# Minibinder changes against an Enterobacterales core-binding domain protein

The target is a core-binding (CB) domain-containing protein from Enterobacterales.

Target sequence: MTFEQLLEEYFFARLLRPDTQSCYCTAVNQFTHWRNVLPAEVTPHMVLEWRHYLLNVRCIKPVSWNHYMRHMRALYNFAIEQGLLEQFINPFQKTSLWESRKKKKTLTRE

Starting binder sequence: GFSWRNYDLKDPGEFRDFLRDAIDDLRALRDQAIAQGKPSDVIREIEDYAADTLEEGADILNSPQFASLAQELYRLSRLDLKALARELQ

Co-folded model of the target and the binder:
């Protein structure tokens, strides 16, 4: 499944106005221009690399970064809930849950 | 339509008033979406937006770039809340 196909599924399900669709398309294009991967290949570490790139290399405003993150997060929440992606973790999730899970894995197994 | 009053966003007190009003509106939209039986991803989107607004508002209040960031957060918030409200119509 490509990002284009995922966006088409999302827009069909949500019936969003063109202006709002453009916000989702812009966020996806910012990510895919930085790294050309499929939606299923995106990892939480890759999103941290993206944050570094946008904030420190491109020097975008923090509010713009949060705006991109919110749109990508919503798109992936939809994809995971609808079974369009098989992963259980949204790589754009806002919490430090990723850090807690790494600690727990270390304690329970190698 | 939101009934946000005009704020002097150069005034930190009025920026705090804006944040409170925006969070209250997002909570009302969340409650409306729940009552309409919207999917859980829509509910989570509204909750995440409210959390984002609170975090960004706190950061902006402590920023040397307060006035410009406050104006930009207001602009983006107004666009996004209008879009959410229209979706829930």
């Amino acid at each position: 499944m490509t990002f284009e196909q995922l966006l088409e599924e999302y827009f069909f399900a949500r019936l969003l106005r063109p202006d709002t669709q453009s916000c989702y398309c812009t966020a996806v294009n910012q990510f895919t221009h930085w790294r050309n991967v499929l939606p299923a290949e995106v990892t939480p570490h890759m999103v941290l690399e993206w944050r570094h790139y946008l904030l420190n290399v491109r020097c975008i405003k923090p509010v713009s970064w949060n705006h991109y993150m919110r749109h990508m997060r919503a798109l992936y929440n939809f994809a995971i809930e609808q079974g369009l992606l098989e992963q259980f973790i949204n790589p754009f999730q806002k919490t430090s849950l990723w850090e807690s899970r790494k600690k727990k894995k270390t304690l329970t197994r190698e | 339509g939101f009934s946000w009053r005009n704020y002097d966003l150069k005034d930190p007190g009025e920026f705090r008033d804006f944040l409170r009003d925006a969070i209250d509106d997002l909570r009302a939209l969340r409650d409306q979406a729940i009552a309409q039986g919207k999917p859980s991803d829509v509910i989570r989107e509204i909750e995440d937006y409210a959390a984002d607004t609170l975090e960004e508002g706190a950061d902006i209040l402590n920023s040397p770039q307060f006035a410009s960031l406050a104006q930009e957060l207001y602009r983006l918030s107004r666009l996004d809340l209008k879009a959410l409200a229209r979706e829930l119509q």

The structures and binding effects described here, however plausible, are computed predictions, not measurements.

## Y49N and D52N

The binder bearing Y49N and D52N is predicted to engage the target far less tightly than the starting sequence does. On the binder's second helix, Y49 rests against target R70, and D52 forms salt bridges with target R73 and K94. The variant has no reliable bound model. Losing the aromatic ring, the negative charge or both could be responsible.

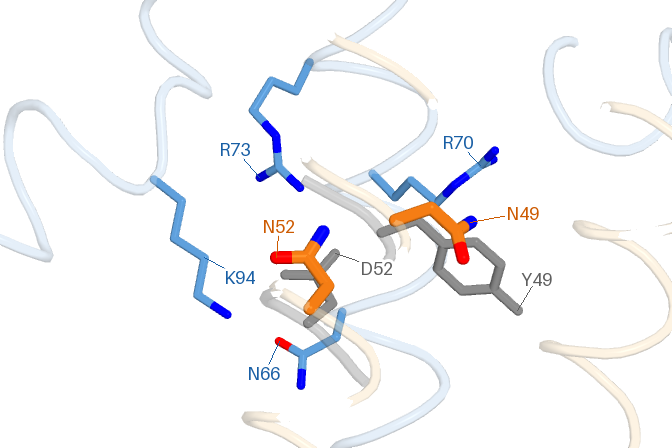
Y49N and D52N near target R70, R73 and K94, with old side chains gray, new ones orange and target residues blue. Only one of the repeated predictions is pictured each time, with dashes for its possible hydrogen bonds; only those that persist from model to model count as bonds in the text.

## A51V, D52N and E87R

With A51V, D52N and E87R, the binder is a much weaker predicted hit than the parent sequence. Binder A51 only grazes target K94, but D52 has its salt bridges, and E87, on the third helix, pairs with target R14. The variant cannot be placed with confidence. Removing acids and adding an arginine plausibly suits this basic surface poorly.

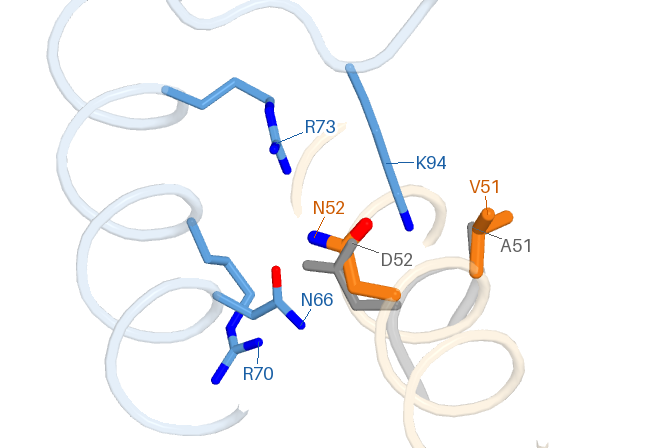
A51V and D52N near target N66, R70, R73 and K94.

## E55Q and I60N

Together, E55Q and I60N are predicted to make the binder bind far worse. Glutamine lacks the charge that binder E55 offers target K94, and asparagine puts a polar group where I60 lightly brushes target V63. Either change could matter, and there is no dependable model of the new contacts.

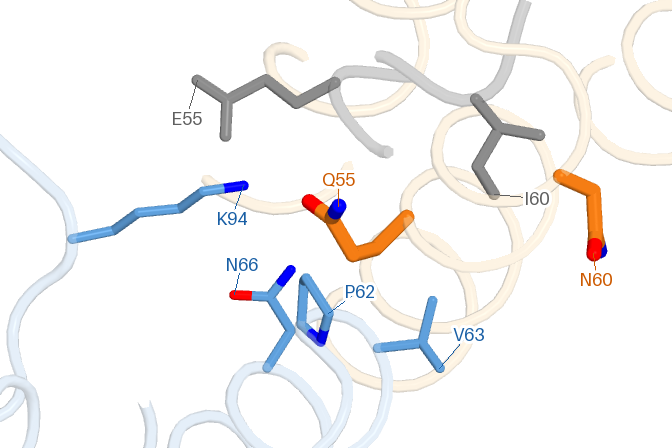
E55Q and I60N near target P62, V63, N66 and K94.

## D52V

The binder bearing only D52V is expected to engage the target far less tightly than the parent sequence does. No convincing complex emerges. The likely reading is that the short, branched valine gives up the salt bridges to target R73 and K94 without supplying enough in their place.

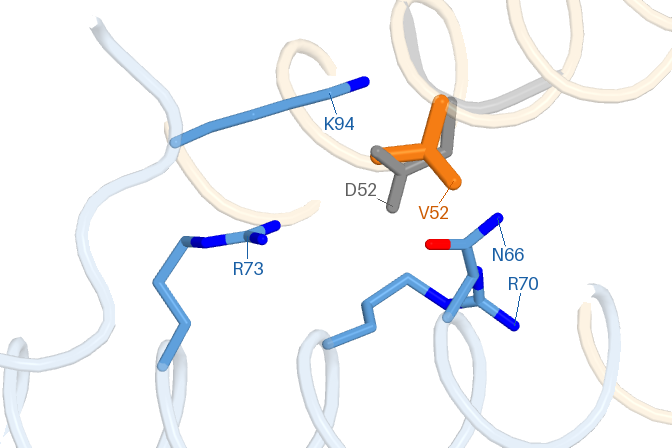
D52V overlaid on the parent's pose, with target N66, R70, R73 and K94.

## D52E and E87I

The variant with D52E and E87I is a far weaker hit in the predictions. Glutamate keeps the charge at binder position 52 but carries it farther from the backbone, while isoleucine cannot pair with target R14. The binding mode is uncertain, so the cost cannot be assigned to either change.

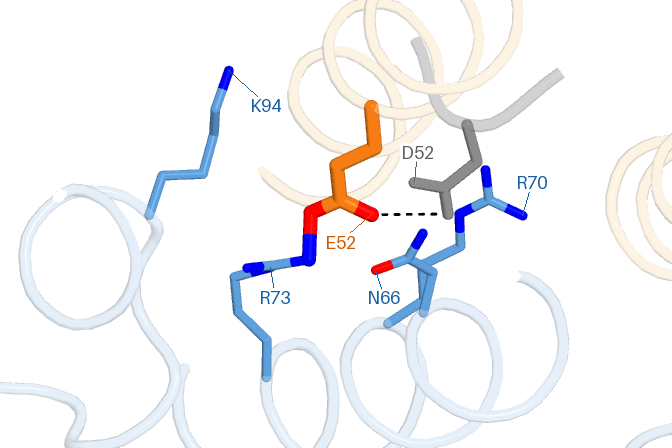
D52E beside target N66, R70, R73 and K94.

## L69Q

L69Q makes the binder bind better, as modelled. Binder L69, on the third helix, has no persistent target contact, whereas Q69 lies against target V63. Binder I60 and L73 also settle against V63 as L76 leaves it, and binder R44 gains a salt bridge to target E81. The benefit may come from this wider adjustment as much as from glutamine itself. L69Q joins the parent sequence.

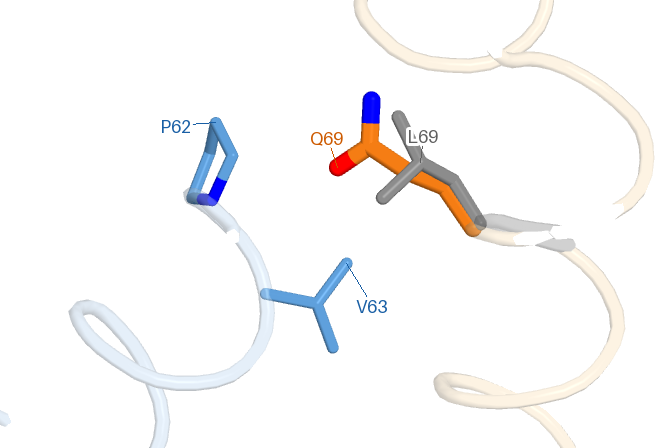
L69Q beside target P62 and V63, with the old binder overlaid on the new pose.

## A83N

The binder bearing A83N is predicted to engage the target about as tightly as the parent sequence does. On the third helix, A83 sits against target T20, while N83 hydrogen bonds to target R17 and T20. The new bonds may only repay the cost of taking those polar groups out of water. The parent sequence stays as it is.

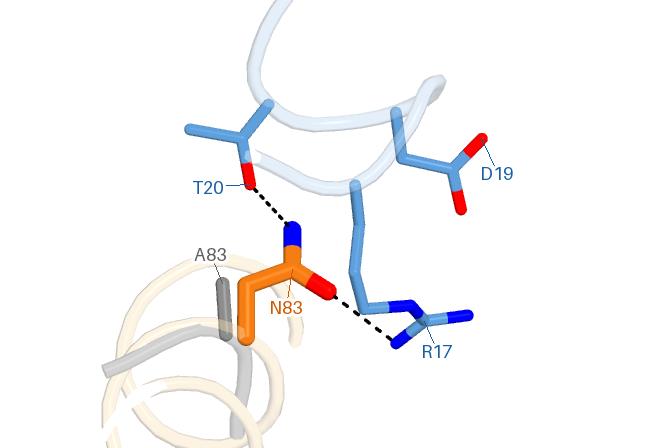
A83N near target R17, D19 and T20.

## E45N

With E45N, the binder is a stronger predicted hit than the parent sequence. E45, on the second helix, makes a salt bridge to target R14 and a hydrogen bond to target Y24, and touches target A74. N45 keeps the A74 contact and bonds to target N77 instead.

Target R14 also loses its salt bridge to binder E87, but gains one to binder D41 and contacts binder P39. The shorter, neutral side chain may let the start of the helix fit better. E45N is carried forward.

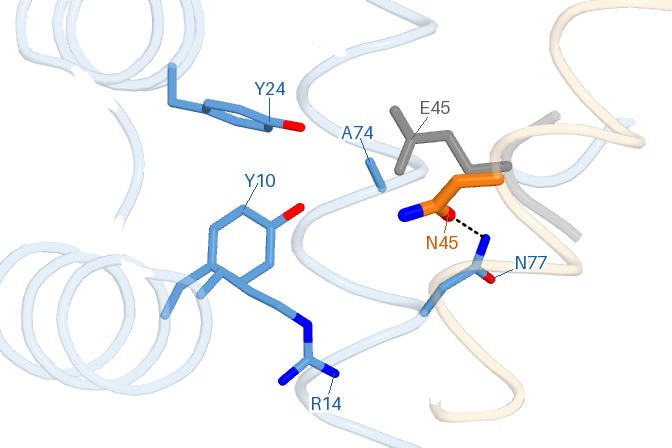
E45N among target Y10, R14, Y24, A74 and N77.

## Y49L and R86G

Y49L and R86G together make the computed binding far worse. Binder L49 still touches target R70, but without a flat ring to lay against it. On the third helix, R86 lies along target R17 and pairs with target D19, and glycine does neither. Binder D48 also loses its hold on target R73 and N77. New salt bridges from binder D52 and E56 to target R70 apparently do not compensate.

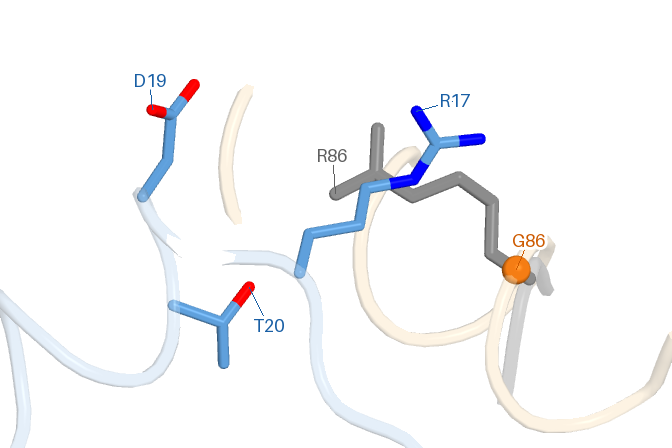
R86G near target R17, D19 and T20.

## D48A and Y49W

The binder bearing D48A and Y49W is modelled to engage the target about as tightly as the parent sequence does. Binder D48 contacts target R73 and hydrogen bonds to target N77, whereas alanine scarcely reaches R73. W49 rests on target R70 as tyrosine does. Both changes may be harmless, or a gain may offset a loss. The pair is not adopted.

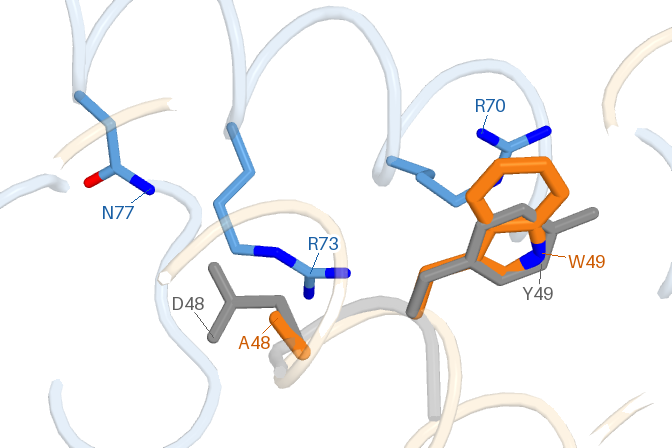
D48A and Y49W beside target R70, R73 and N77.

## N45Y, E56Y and R86K

The variant with N45Y, E56Y and R86K is a much weaker predicted hit. Binder Y45 meets target R70 in place of A74 and N77. Y56, farther along the second helix, touches target N66 without glutamate's hydrogen bond, and K86 stays against target R17 but has no salt bridge to target D19. The binder shifts on the target, possibly to accommodate the bulky rings.

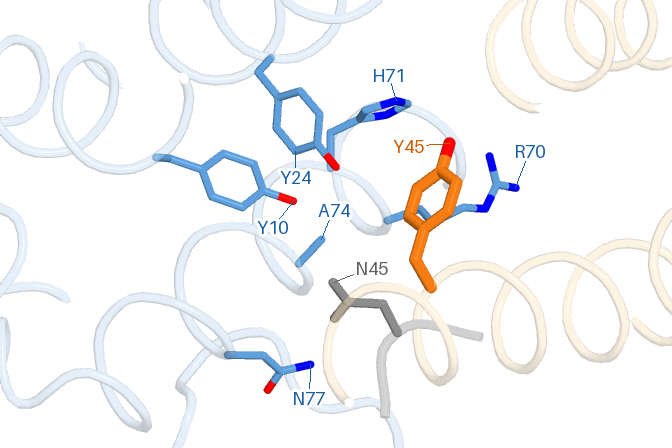
N45Y among target Y24, R70, H71, A74 and N77.

## D52L and E87Y

D52L and E87Y are expected to make the binder bind far worse. Leucine cannot form aspartate's salt bridges to target R73 and K94, and tyrosine replaces a glutamate that now rests on target L16. Without a trustworthy complex, the contacts cannot show which change does the harm.

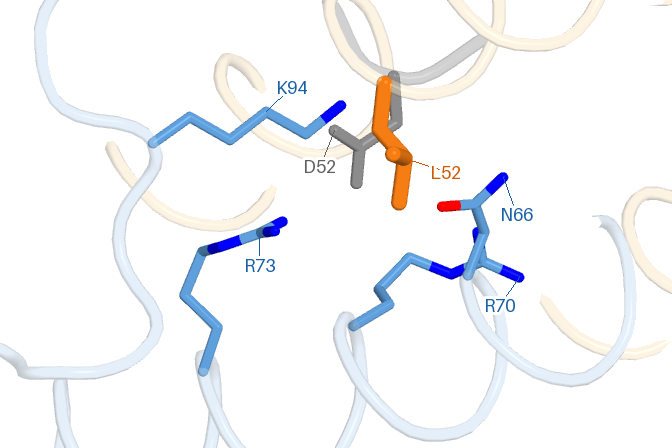
D52L overlaid on the parent's pose, with target N66, R70, R73 and K94.

## R86G

The binder bearing R86G alone is predicted to engage the target less tightly than the parent sequence does. Glycine gives up the contact with target R17 and the salt bridge to target D19, and may also loosen the helix. Arginine thus seems useful despite the like charge of R17. The drop is smaller than with Y49L included, which suggests that leucine carries its own cost in that pair.

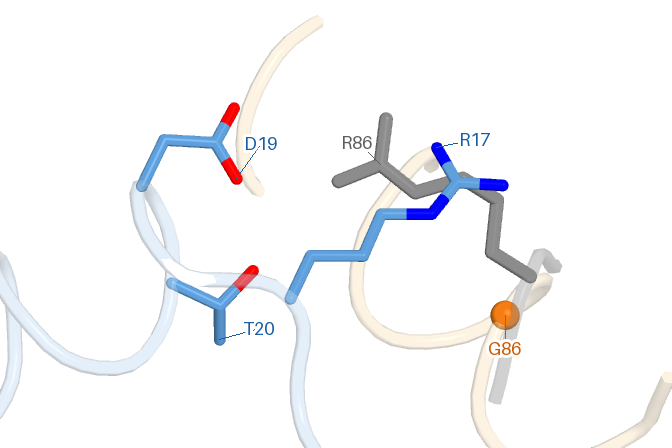
R86G with target R17, D19 and T20.

## E56Y

With E56Y alone, the binder is a far weaker hit, as computed. Tyrosine remains against target N66 but loses the hydrogen bond, and binder Q69 comes away from target V63. The site seems to prefer a smaller, acidic hydrogen-bond acceptor to a large ring.

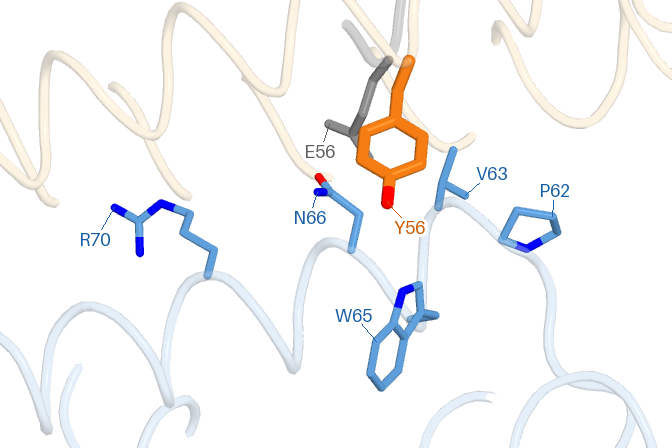
E56Y near target V63, W65, N66 and R70.

## L19F, R44H and Q69F

L19F, R44H and Q69F make the predicted binding far worse. Binder L19, on the first helix, has no lasting target contact. R44 touches target N77 and pairs with target E81, and Q69 lies against target P62 and V63. No reliable placement is found for the variant. A lost salt bridge, crowding at the interface or a disturbed binder fold could each contribute.

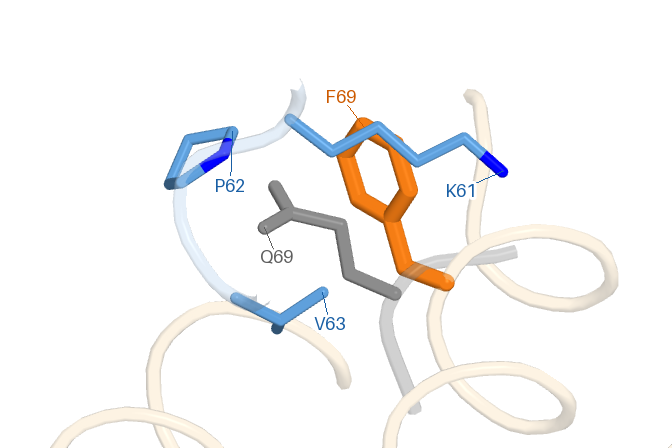
Q69F beside target K61, P62 and V63.

## N62K and A83N

The binder bearing N62K and A83N is predicted to engage the target more tightly than the parent sequence does. Binder position 62, on the second helix, has no regular target contact before or after. A83 only skims target T20, whereas N83 lies against target R17 and hydrogen bonds to it. Binder E87 gains hydrogen bonds to T20 and the R17 backbone, although binder R86 loses its salt bridge to target D19.

A83N alone makes little difference in the earlier parent, so the gain may depend on N62K or on E45N now being present. Both changes enter the parent sequence.

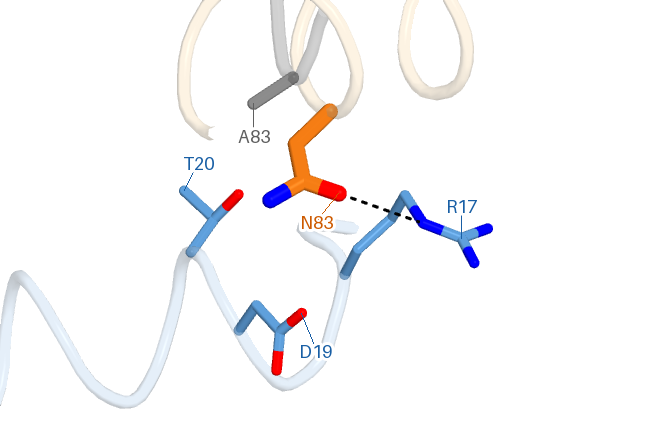
A83N with target R17, D19 and T20.

## Y49W, D52I and E56D

The variant with Y49W, D52I and E56D is a stronger predicted hit than the parent sequence. Binder I52 trades the salt bridges to target R73 and K94 for close contact with target N66, M69 and R70, while binder D48 takes up a salt bridge to R73. W49 stays against R70 without tyrosine's hydrogen bond. D56 preserves the contacts with target V63 and N66, including the hydrogen bond to N66.

A charge at position 52 is therefore dispensable in this setting. Nonpolar packing may replace it when side-chain shape and neighbors suit, which would fit the poor results of the valine and leucine variants. No single change can take the credit, and all three are kept.

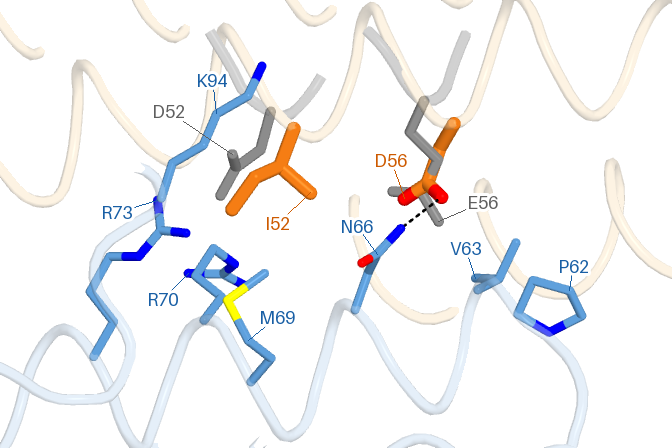
D52I and E56D among target V63, N66, M69, R70, R73 and K94.

## N83I

N83I is predicted to make the binder bind far worse. Isoleucine rests on target T20 and gives up asparagine's hydrogen bond and contact with target R17. Binder E87 no longer lies against T20, and binder D41 loses a backbone hydrogen bond to target E81. The branched, nonpolar side chain probably disrupts the polar network around R17 and T20, so N83 stays.

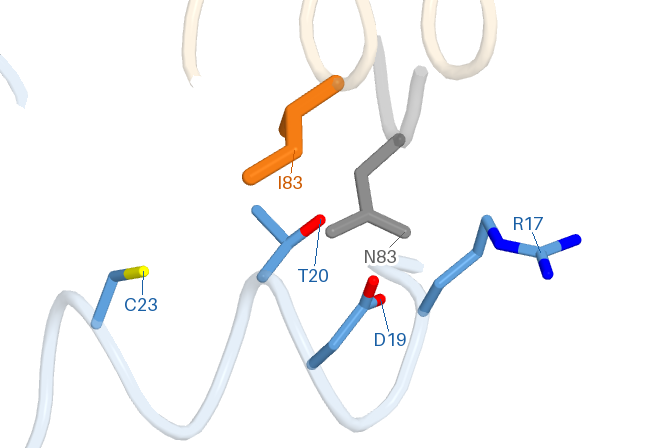
N83I near target R17, D19, T20 and C23.

## The resulting binder and what the target wants

The best design comes from the Y49W, D52I and E56D variant, which also carries E45N, N62K, L69Q and A83N. It is predicted to bind far better than the starting sequence, with a confidently modelled interface.

Final binder sequence: GFSWRNYDLKDPGEFRDFLRDAIDDLRALRDQAIAQGKPSDVIRNIEDWAAITLEDGADILKSPQFASQAQELYRLSRLDLKNLARELQ

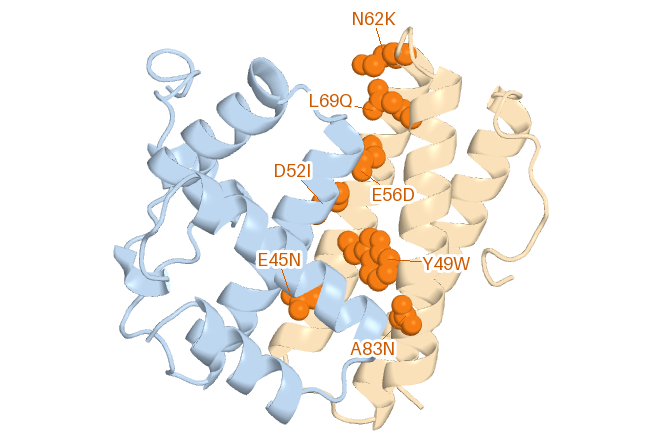
The whole final complex, with the target pale blue, the binder pale orange and side chains that differ from the start as orange spheres.

The predictions favor a second helix that combines acids with nonpolar packing. Binder D41, D48 and E55 pair with target R14, R73 and K94, respectively, while neutral asparagine is preferred to glutamate at position 45, beside target A74 and N77. Position 49 appears to suit an aromatic ring against target R70, and position 56 an acid that hydrogen bonds to target N66. Position 52 works as a salt-bridging aspartate or, alongside W49 and D56, as an isoleucine against target N66, M69 and R70.

On the third helix, the models favor glutamine over leucine at position 69, perhaps indirectly, since it is binder I60, E72 and L73 that surround target V63 in the final complex. Binder D80 holds target H67 and R70, though no variant tests it. Asparagine at 83, arginine at 86 and glutamate at 87 suit the patch around target R17 and T20.

The predictions argue against tyrosine at binder position 56, isoleucine at 83 and glycine at 86, and against giving up the salt bridges of D52 without packing to replace them.